The starting design was a nanobody directed against a thioredoxin family protein from Brevibacillus. Residues are numbered sequentially along each chain, not by an antibody scheme.

Target: MPDEQEKNTLMVFTNDMCGTCKHVITELDHVKRHYTDLRIIVVSSPIYYEEGLQVPDGVHLIRSDELMNTYLIHSVPTAMLIDREGIILATQSVSSYENIMDMIGLSAEKVS

Starting nanobody: EVQLVESGGGLVQAGGSLRLSCVASGISFNLDFMAWYRQPPGNERDWVATILFRRAVLADSVKGRFTVSRDNAKNTLYLQMNSLEPEDTATYYCWDVDNDIWGQGTLVTVSS

This is the structural model for those sequences.
């Protein structure tokens, strides 16, 4: 069977004018290195244009307010962990690598 | 190896319809994590629709006119485009999120 973490998805909701969001995005490289099979998608609101938002290698970027609305996101940055069947395991505000790692650890407490 | 091939583009009059196909070939193709993008002449690629967890979310600019569907038996993702307008003129691409692979694109030209 594939690695459980290969099938989980971390969505990080952001916008371009959010300084905390930019910091969190730079830290996703760390999250990806720790969980190499985790799908990481940054969903950024296209409102408040800023020159080229960049994401780390292996992290994907989709610009869509429609996705934020679909997942009922009302503040940024917000991280959401979703299992391979699309069930939301956790949603919370985050400001750092440590917040994200704590959320993932608690949500995946069927460790081994 | 995973490859994506778009087809179904062409010249159509405003108000017309086209159905685009994205055929995946290769192993472990996942139609649950796909996107449609388009690139108008001389512009950047724009997001059109995302499929995540079998759920489609479309850009507001095409909502009500475009729909996404899939045929898993044929490893094919479809974009049905109705009520086409000249501003829909673009090269349309499908994107495999997990593999970060784009198709070659199919040109849609909408004349007035």
């Amino acid at each position: 069977m594939p690695d459980e973490q290969e099938k989980n998805t971390l969505m990080v909701f952001t916008n371009d004018m959010c300084g905390t969001c930019k910091h969190v995005i730079t830290e996703l490289d760390h999250v990806k290195r720790h969980y190499t099979d985790l799908r990481i998608i940054v969903v950024s609101s296209p409102i408040y244009y800023e020159e080229g938002l960049q994401v780390p290698d292996g992290v994907h970027l989709i610009r869509s307010d429609e996705l934020m609305n679909t997942y009922l996101i009302h503040s940024v940055p917000t991280a959401m962990l979703i299992d391979r069947e699309g069930i939301i395991l956790a949603t919370q505000s985050v400001s750092s690598y440590e917040n994200i790692m704590d959320m993932i650890g608690l949500s995946a407490e069927k460790v081994s | 190896e995973v490859q994506l091939v778009e087809s179904g583009g062409g010249l159509v009059q405003a108000g017309g319809s086209l159905r685009l196909s994205c055929v995946a070939s290769g192993i472990s193709f996942n139609l649950d994590f796909m996107a449609w993008y388009r690139q108008p002449p001389g512009n950047e690629r724009d997001w059109v629709a995302t499929i995540l967890f079998r759920r489609a979310v479309l850009a507001d600019s095409v909502k009500g006119r475009f729909t996404v569907s899939r045929d898993n038996a044929k490893n094919t993702l479809y974009l049905q485009m109705n009520s086409l307008e000249p501003e829909d003129t673009a090269t349309y691409y499908c994107w495999d999120v997990d593999n970060d692979i784009w198709g070659q694109g199919t040109l849609v030209t909408v004349s007035s």

The nanobody lay across strands and a helix of the target. From CDR2, F53 rested on target T9, I82 and G86, while R55 and V57 met the helix around T70. Framework W47 covered target I62, S64 and E66. From CDR3, W95 and V97 lay against target H60, and D98 formed a salt bridge with target R39, which F33 of CDR1 also touched.

All structures and binding outcomes here are computer predictions, not measurements. Each step made replacements in the parent, the best design up to that point.

## Step 1: F53Y/R55F

Binder F53 sat on target T9, I82 and G86, and R55 on T70. Predicted binding was far weaker. Y53 hydrogen-bonded to target K7, T9 and R39, but F55 moved to G86, and binder W95 lost target H60 and I62. Those losses may have outweighed the new bonds.

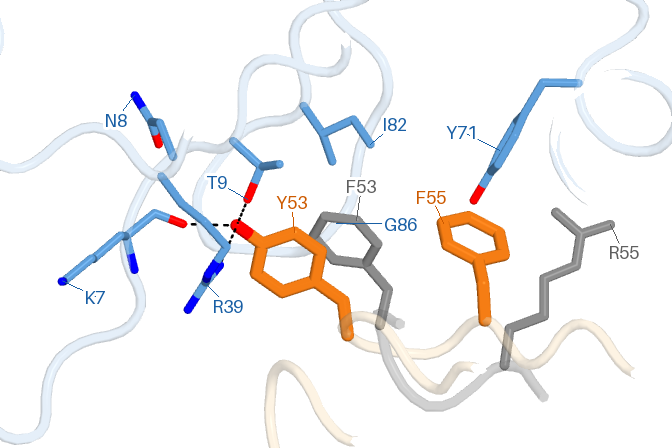
F53Y/R55F near target T9, R39 and G86, with old side chains gray, new ones orange and target residues blue. Only one of the repeated predictions is pictured each time, with dashes for its possible hydrogen bonds; some don't hold up in repeat predictions, and the text doesn't count them.

## Step 2: F33W/D98S

Binder F33 and D98 both contacted target R39. The variant was predicted to bind far worse and could not be placed reliably. Serine cannot form a salt bridge, and tryptophan may have crowded the site.

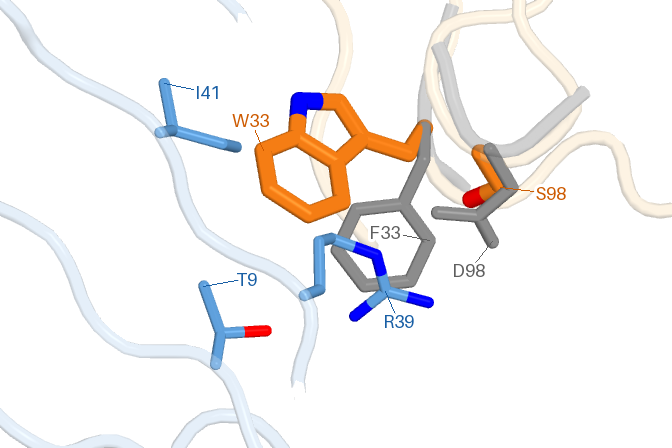
F33W/D98S overlaid on the parent's pose, near target T9, R39 and I41.

## Step 3: F33Q/T50I

Binder F33 leaned on target R39, while T50 grazed I62 and L67. The pair was predicted to diminish binding sharply. No trustworthy complex emerged, leaving the cause uncertain, although glutamine lacks the flat ring that suits an arginine neighbor.

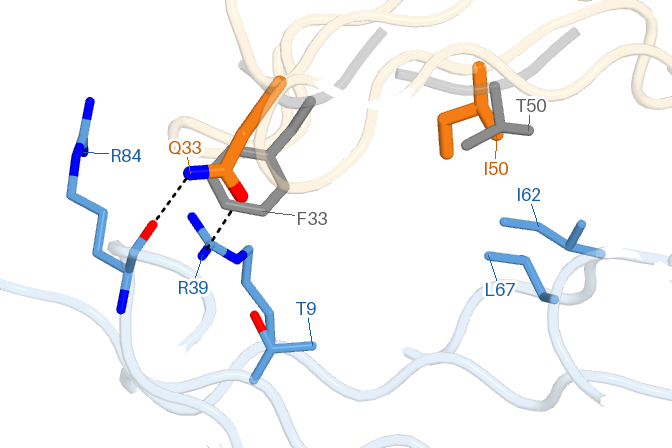
F33Q/T50I near target R39, I62 and L67.

## Step 4: V97Y/D98Y

Binder V97 touched target H60 and made a backbone hydrogen bond to it, while D98 paired with R39. Predicted binding was weaker. The nanobody shifted: Y98 took over the H60 contacts, Y97 only brushed target I62 and E66, and binder D32 paired with R39. Two bulky rings probably fitted the original arrangement poorly.

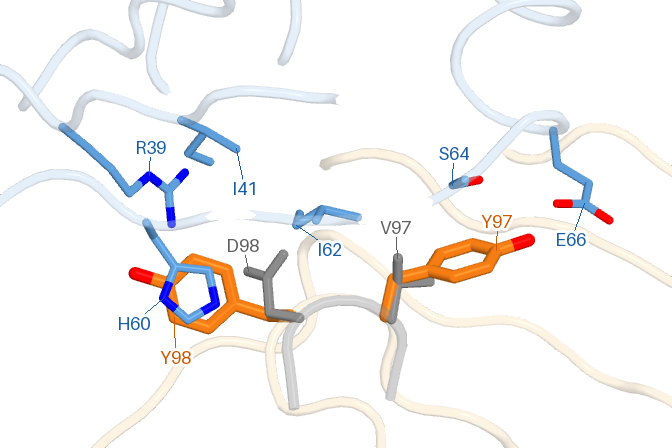
V97Y/D98Y near target R39, I41 and H60, with the parent overlaid on the new pose.

## Step 5: F53Y/R54G

Binder F53 occupied the target's T9/I82/G86 patch, and R54 skimmed E85. This variant was predicted to bind better and became the parent. Y53 kept the patch, added target R84 and E85, and hydrogen-bonded to T9 and the D83 backbone. G54 made no lasting contact. Tyrosine's hydroxyl plausibly suited the polar rim, but given step 1, its neighbors mattered too, and glycine may have helped the loop settle.

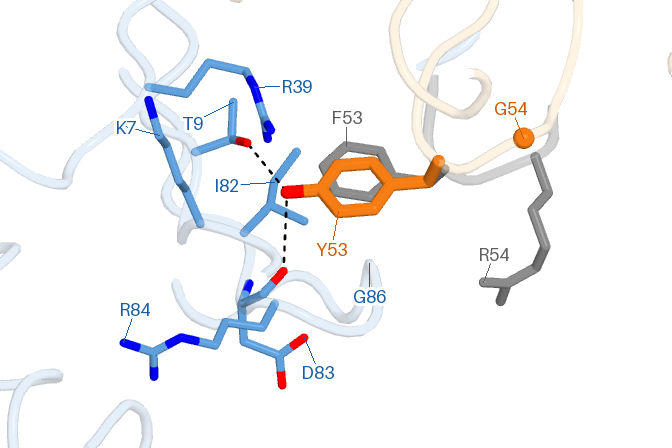
F53Y/R54G near target T9, I82, D83 and G86.

## Step 6: L52F/D98A

Binder L52 lightly touched target M11, I41, L67 and Y71, and D98 bridged to R39. Predicted binding fell steeply. F52 pressed against target M11, I41 and I62, but A98 hardly reached R39, and binder Y53 no longer packed against T9. The added hydrophobic contact apparently could not offset these losses.

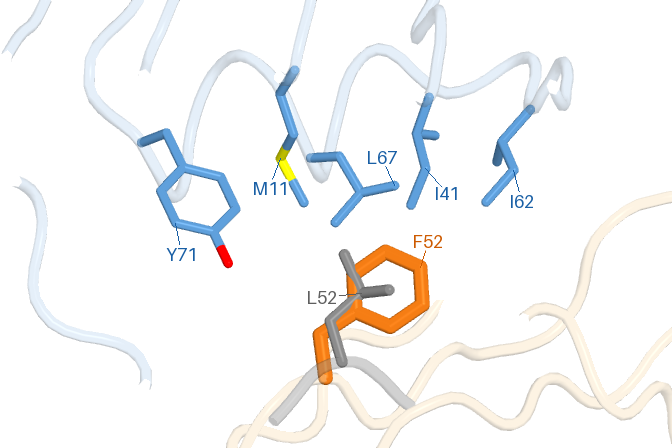
L52F near target M11, I41 and I62.

## Step 7: F33H/V57I

Binder F33 adjoined target R39, and V57 lay on helix residues E66, L67 and T70. The replacements were predicted to diminish binding greatly. The model found no dependable placement, so neither the more polar ring nor the larger aliphatic side chain could be singled out.

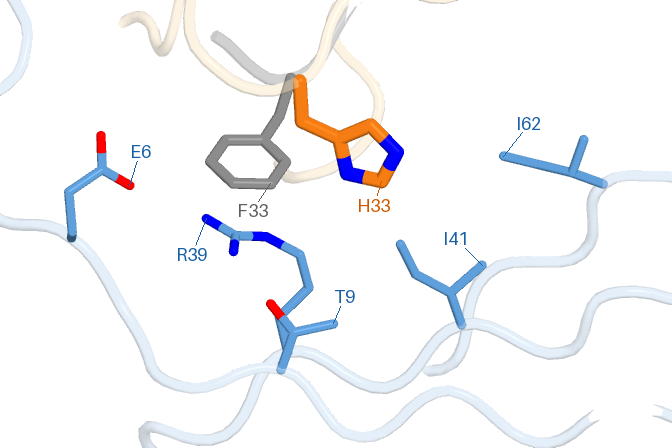
F33H overlaid on the parent's pose, near target E6, R39 and I41.

## Step 8: F33H/Y53F

Binder F33 met target R39, and Y53 hydrogen-bonded to T9 and D83. Predicted binding was much weaker, with the pose unresolved. Phenylalanine at 53 removed the hydroxyl but had supported a defined complex in the starting design, which cast suspicion on H33.

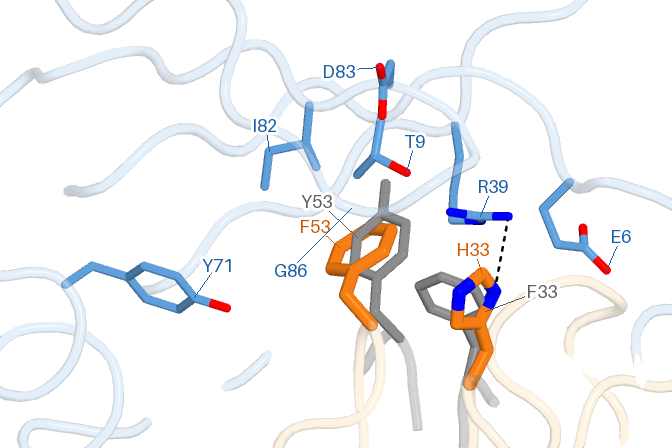
F33H/Y53F near target T9, R39 and D83.

## Step 9: F29Y/F33W

Binder F29 made glancing contact with target D3, and F33 rested on R39. The design was predicted to bind far worse, again without a reliable pose. Since F29 was peripheral, the larger ring at 33 seemed the likelier cause.

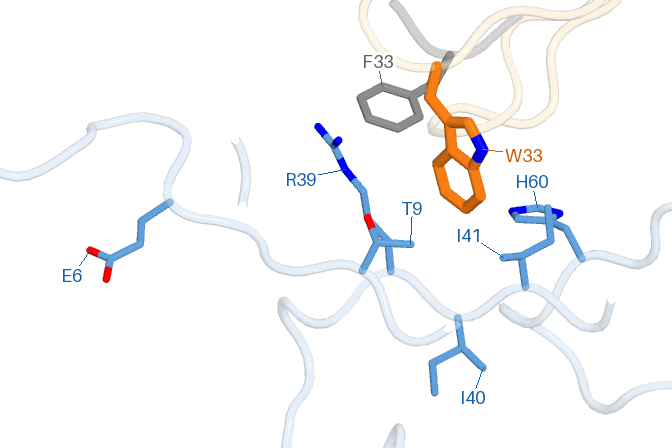
F33W near target R39, I41 and H60.

## Step 10: F33Y/Y53I

Binder F33 lay against target R39, while Y53 spanned T9 and the stretch from I82 to G86. A large drop in predicted binding followed. Y33 stayed on R39 and added a hydrogen bond, but I53 retained only I82 and G86. Losing tyrosine's reach and polar bonds probably contributed.

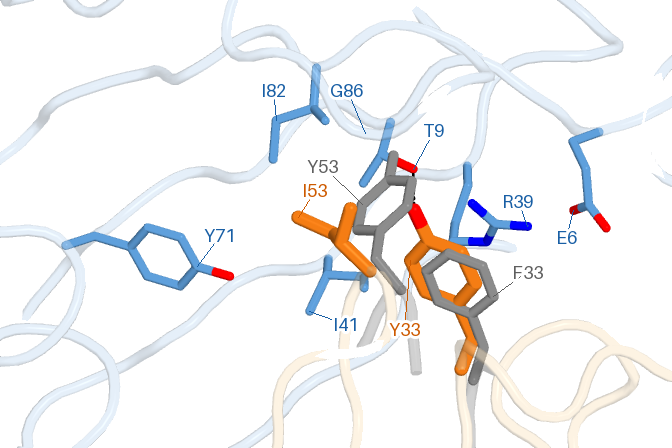
F33Y/Y53I near target R39, I82 and G86.

## Step 11: S28G/L52I

Binder S28 had no stable target contact, and L52 grazed M11, I41, L67 and Y71. The pair was predicted to boost binding and was carried forward. G28 formed a backbone hydrogen bond with target M1, which binder F29 now also touched, while I52 remained loosely engaged. Glycine may have let CDR1 approach the target's N-terminus, though neither replacement was tested alone.

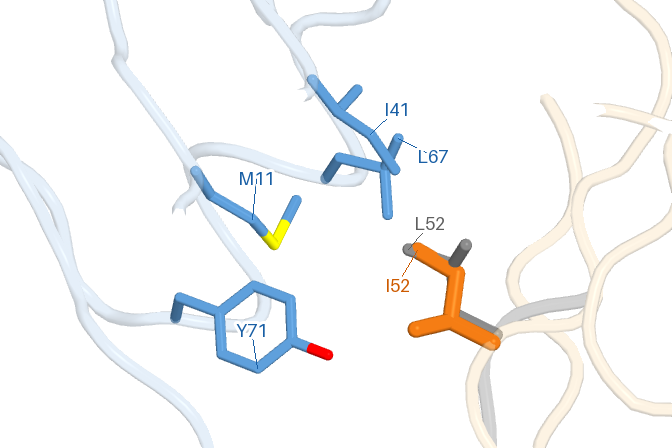
L52I near target M11, I41, L67 and Y71.

## Step 12: F33L/Y53W

Binder F33 touched target R39, and Y53 hydrogen-bonded to K7, T9 and D83. Predicted binding was far weaker. L33 kept R39 and W53 reached target M11, but the hydrogen bonds at 53 vanished, as did CDR1 contacts with target M1 and P2. Extra bulk seemed a poor substitute for the hydroxyl.

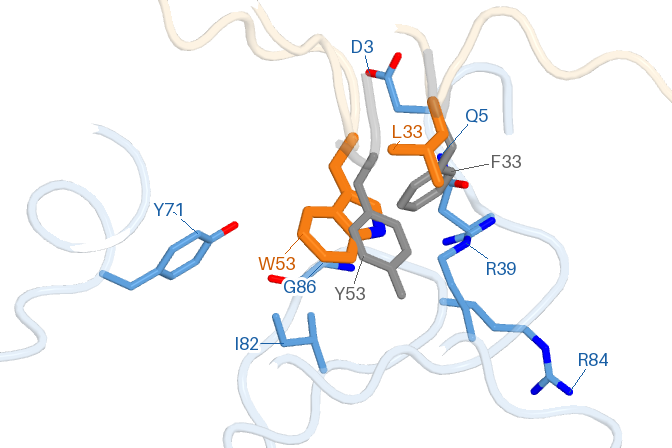
F33L/Y53W near target R39, I82 and G86.

## Step 13: F29L/L58G

Binder F29 lay on target M1 and P2 and shared a backbone hydrogen bond with D3, while L58 brushed E66. The variant was predicted to bind worse. L29 disengaged, binder G28 lost M1, and W95 lost H60, although N30 and Y53 gained target E6. The contacts did not reveal which replacement was responsible.

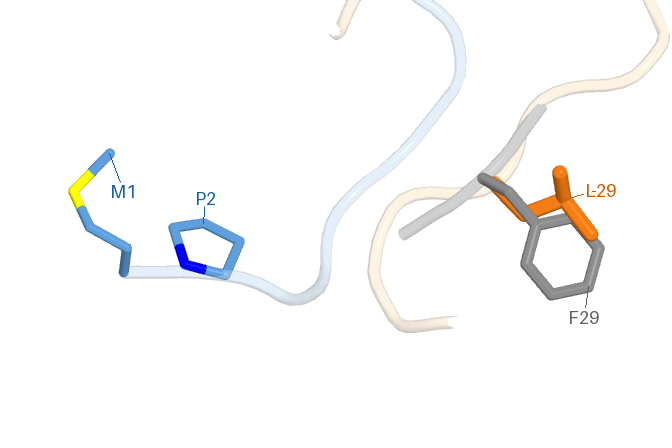
F29L near target M1 and P2.

## Step 14: V97I/N99G

Binder V97 engaged target H60, whereas N99 had no persistent partner. Predicted binding was stronger, and this design became the parent. I97 preserved both the packing and the backbone hydrogen bond at H60, and G99 stayed clear of the target. Binder N30, F33 and Y53 gained target E6, while CDR1 released M1, P2 and D3. Slightly more bulk at 97 or a more flexible CDR3 may have improved the seating.

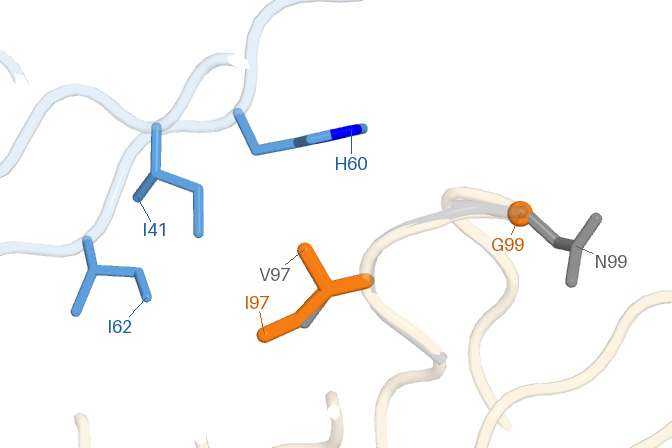
V97I/N99G near target I41, H60 and I62.

## Step 15: I27R/F29W

Neither binder I27 nor F29 held a stable target contact in this parent. Predicted binding was essentially unchanged, and the parent was retained. R27 and W29 were equally detached, which probably explained the tolerance.

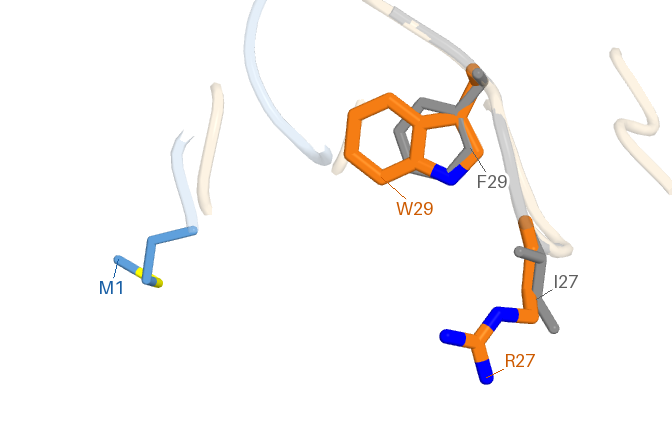
I27R/F29W with target M1.

## Step 16: Y53W/D98Y

Binder Y53 hydrogen-bonded to target K7, T9 and D83, and D98 paired with R39. The variant was predicted to bind far worse and yielded no credible pose. Disturbing both polar anchors was the likely reason.

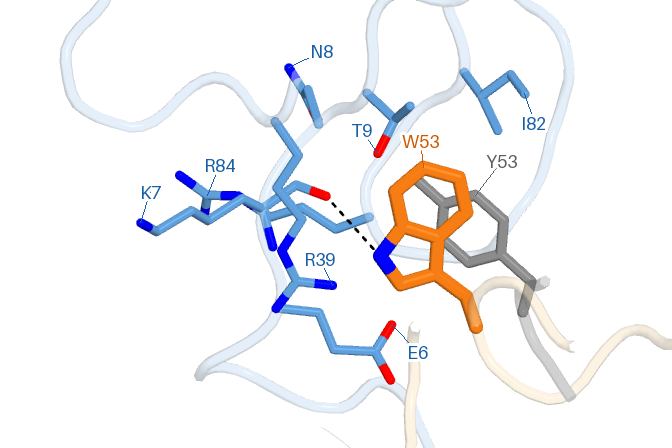
Y53W near target K7, T9, I82 and R84.

## The resulting design

The best design came from step 14 and carried S28G/L52I/F53Y/R54G/V97I/N99G. It was predicted to bind far better than the start, with a confidently modelled interface.

Final nanobody: EVQLVESGGGLVQAGGSLRLSCVASGIGFNLDFMAWYRQPPGNERDWVATIIYGRAVLADSVKGRFTVSRDNAKNTLYLQMNSLEPEDTATYYCWDIDGDIWGQGTLVTVSS

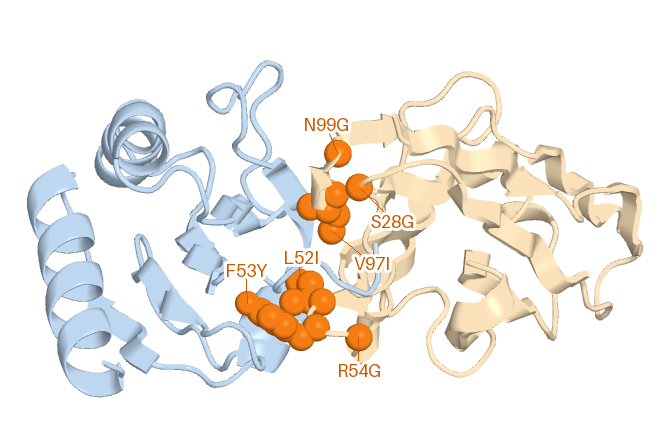
The final complex, with the target pale blue, the binder pale orange and side chains that differ from the start as orange spheres.

Because replacements came in pairs, preferences at single positions remain inferences. The predictions favor tyrosine at binder 53, alongside G54, with its ring on target T9, I82, R84 and G86 and hydrogen bonds to K7, T9 and D83. At target R39 they favor binder F33 and the negative charge of D98, since every variant that replaced either had weaker predicted binding.

Target H60 and I62 appear to suit binder W95, with a branched aliphatic residue at 97 whose backbone bonds to H60. Binder W47, T50, V57 and D60 covered the target surface from I62 to T70 in the final model. The predictions argue against tryptophan or isoleucine at 53, paired tyrosines at 97 and 98, and trading polar anchors for hydrophobic bulk.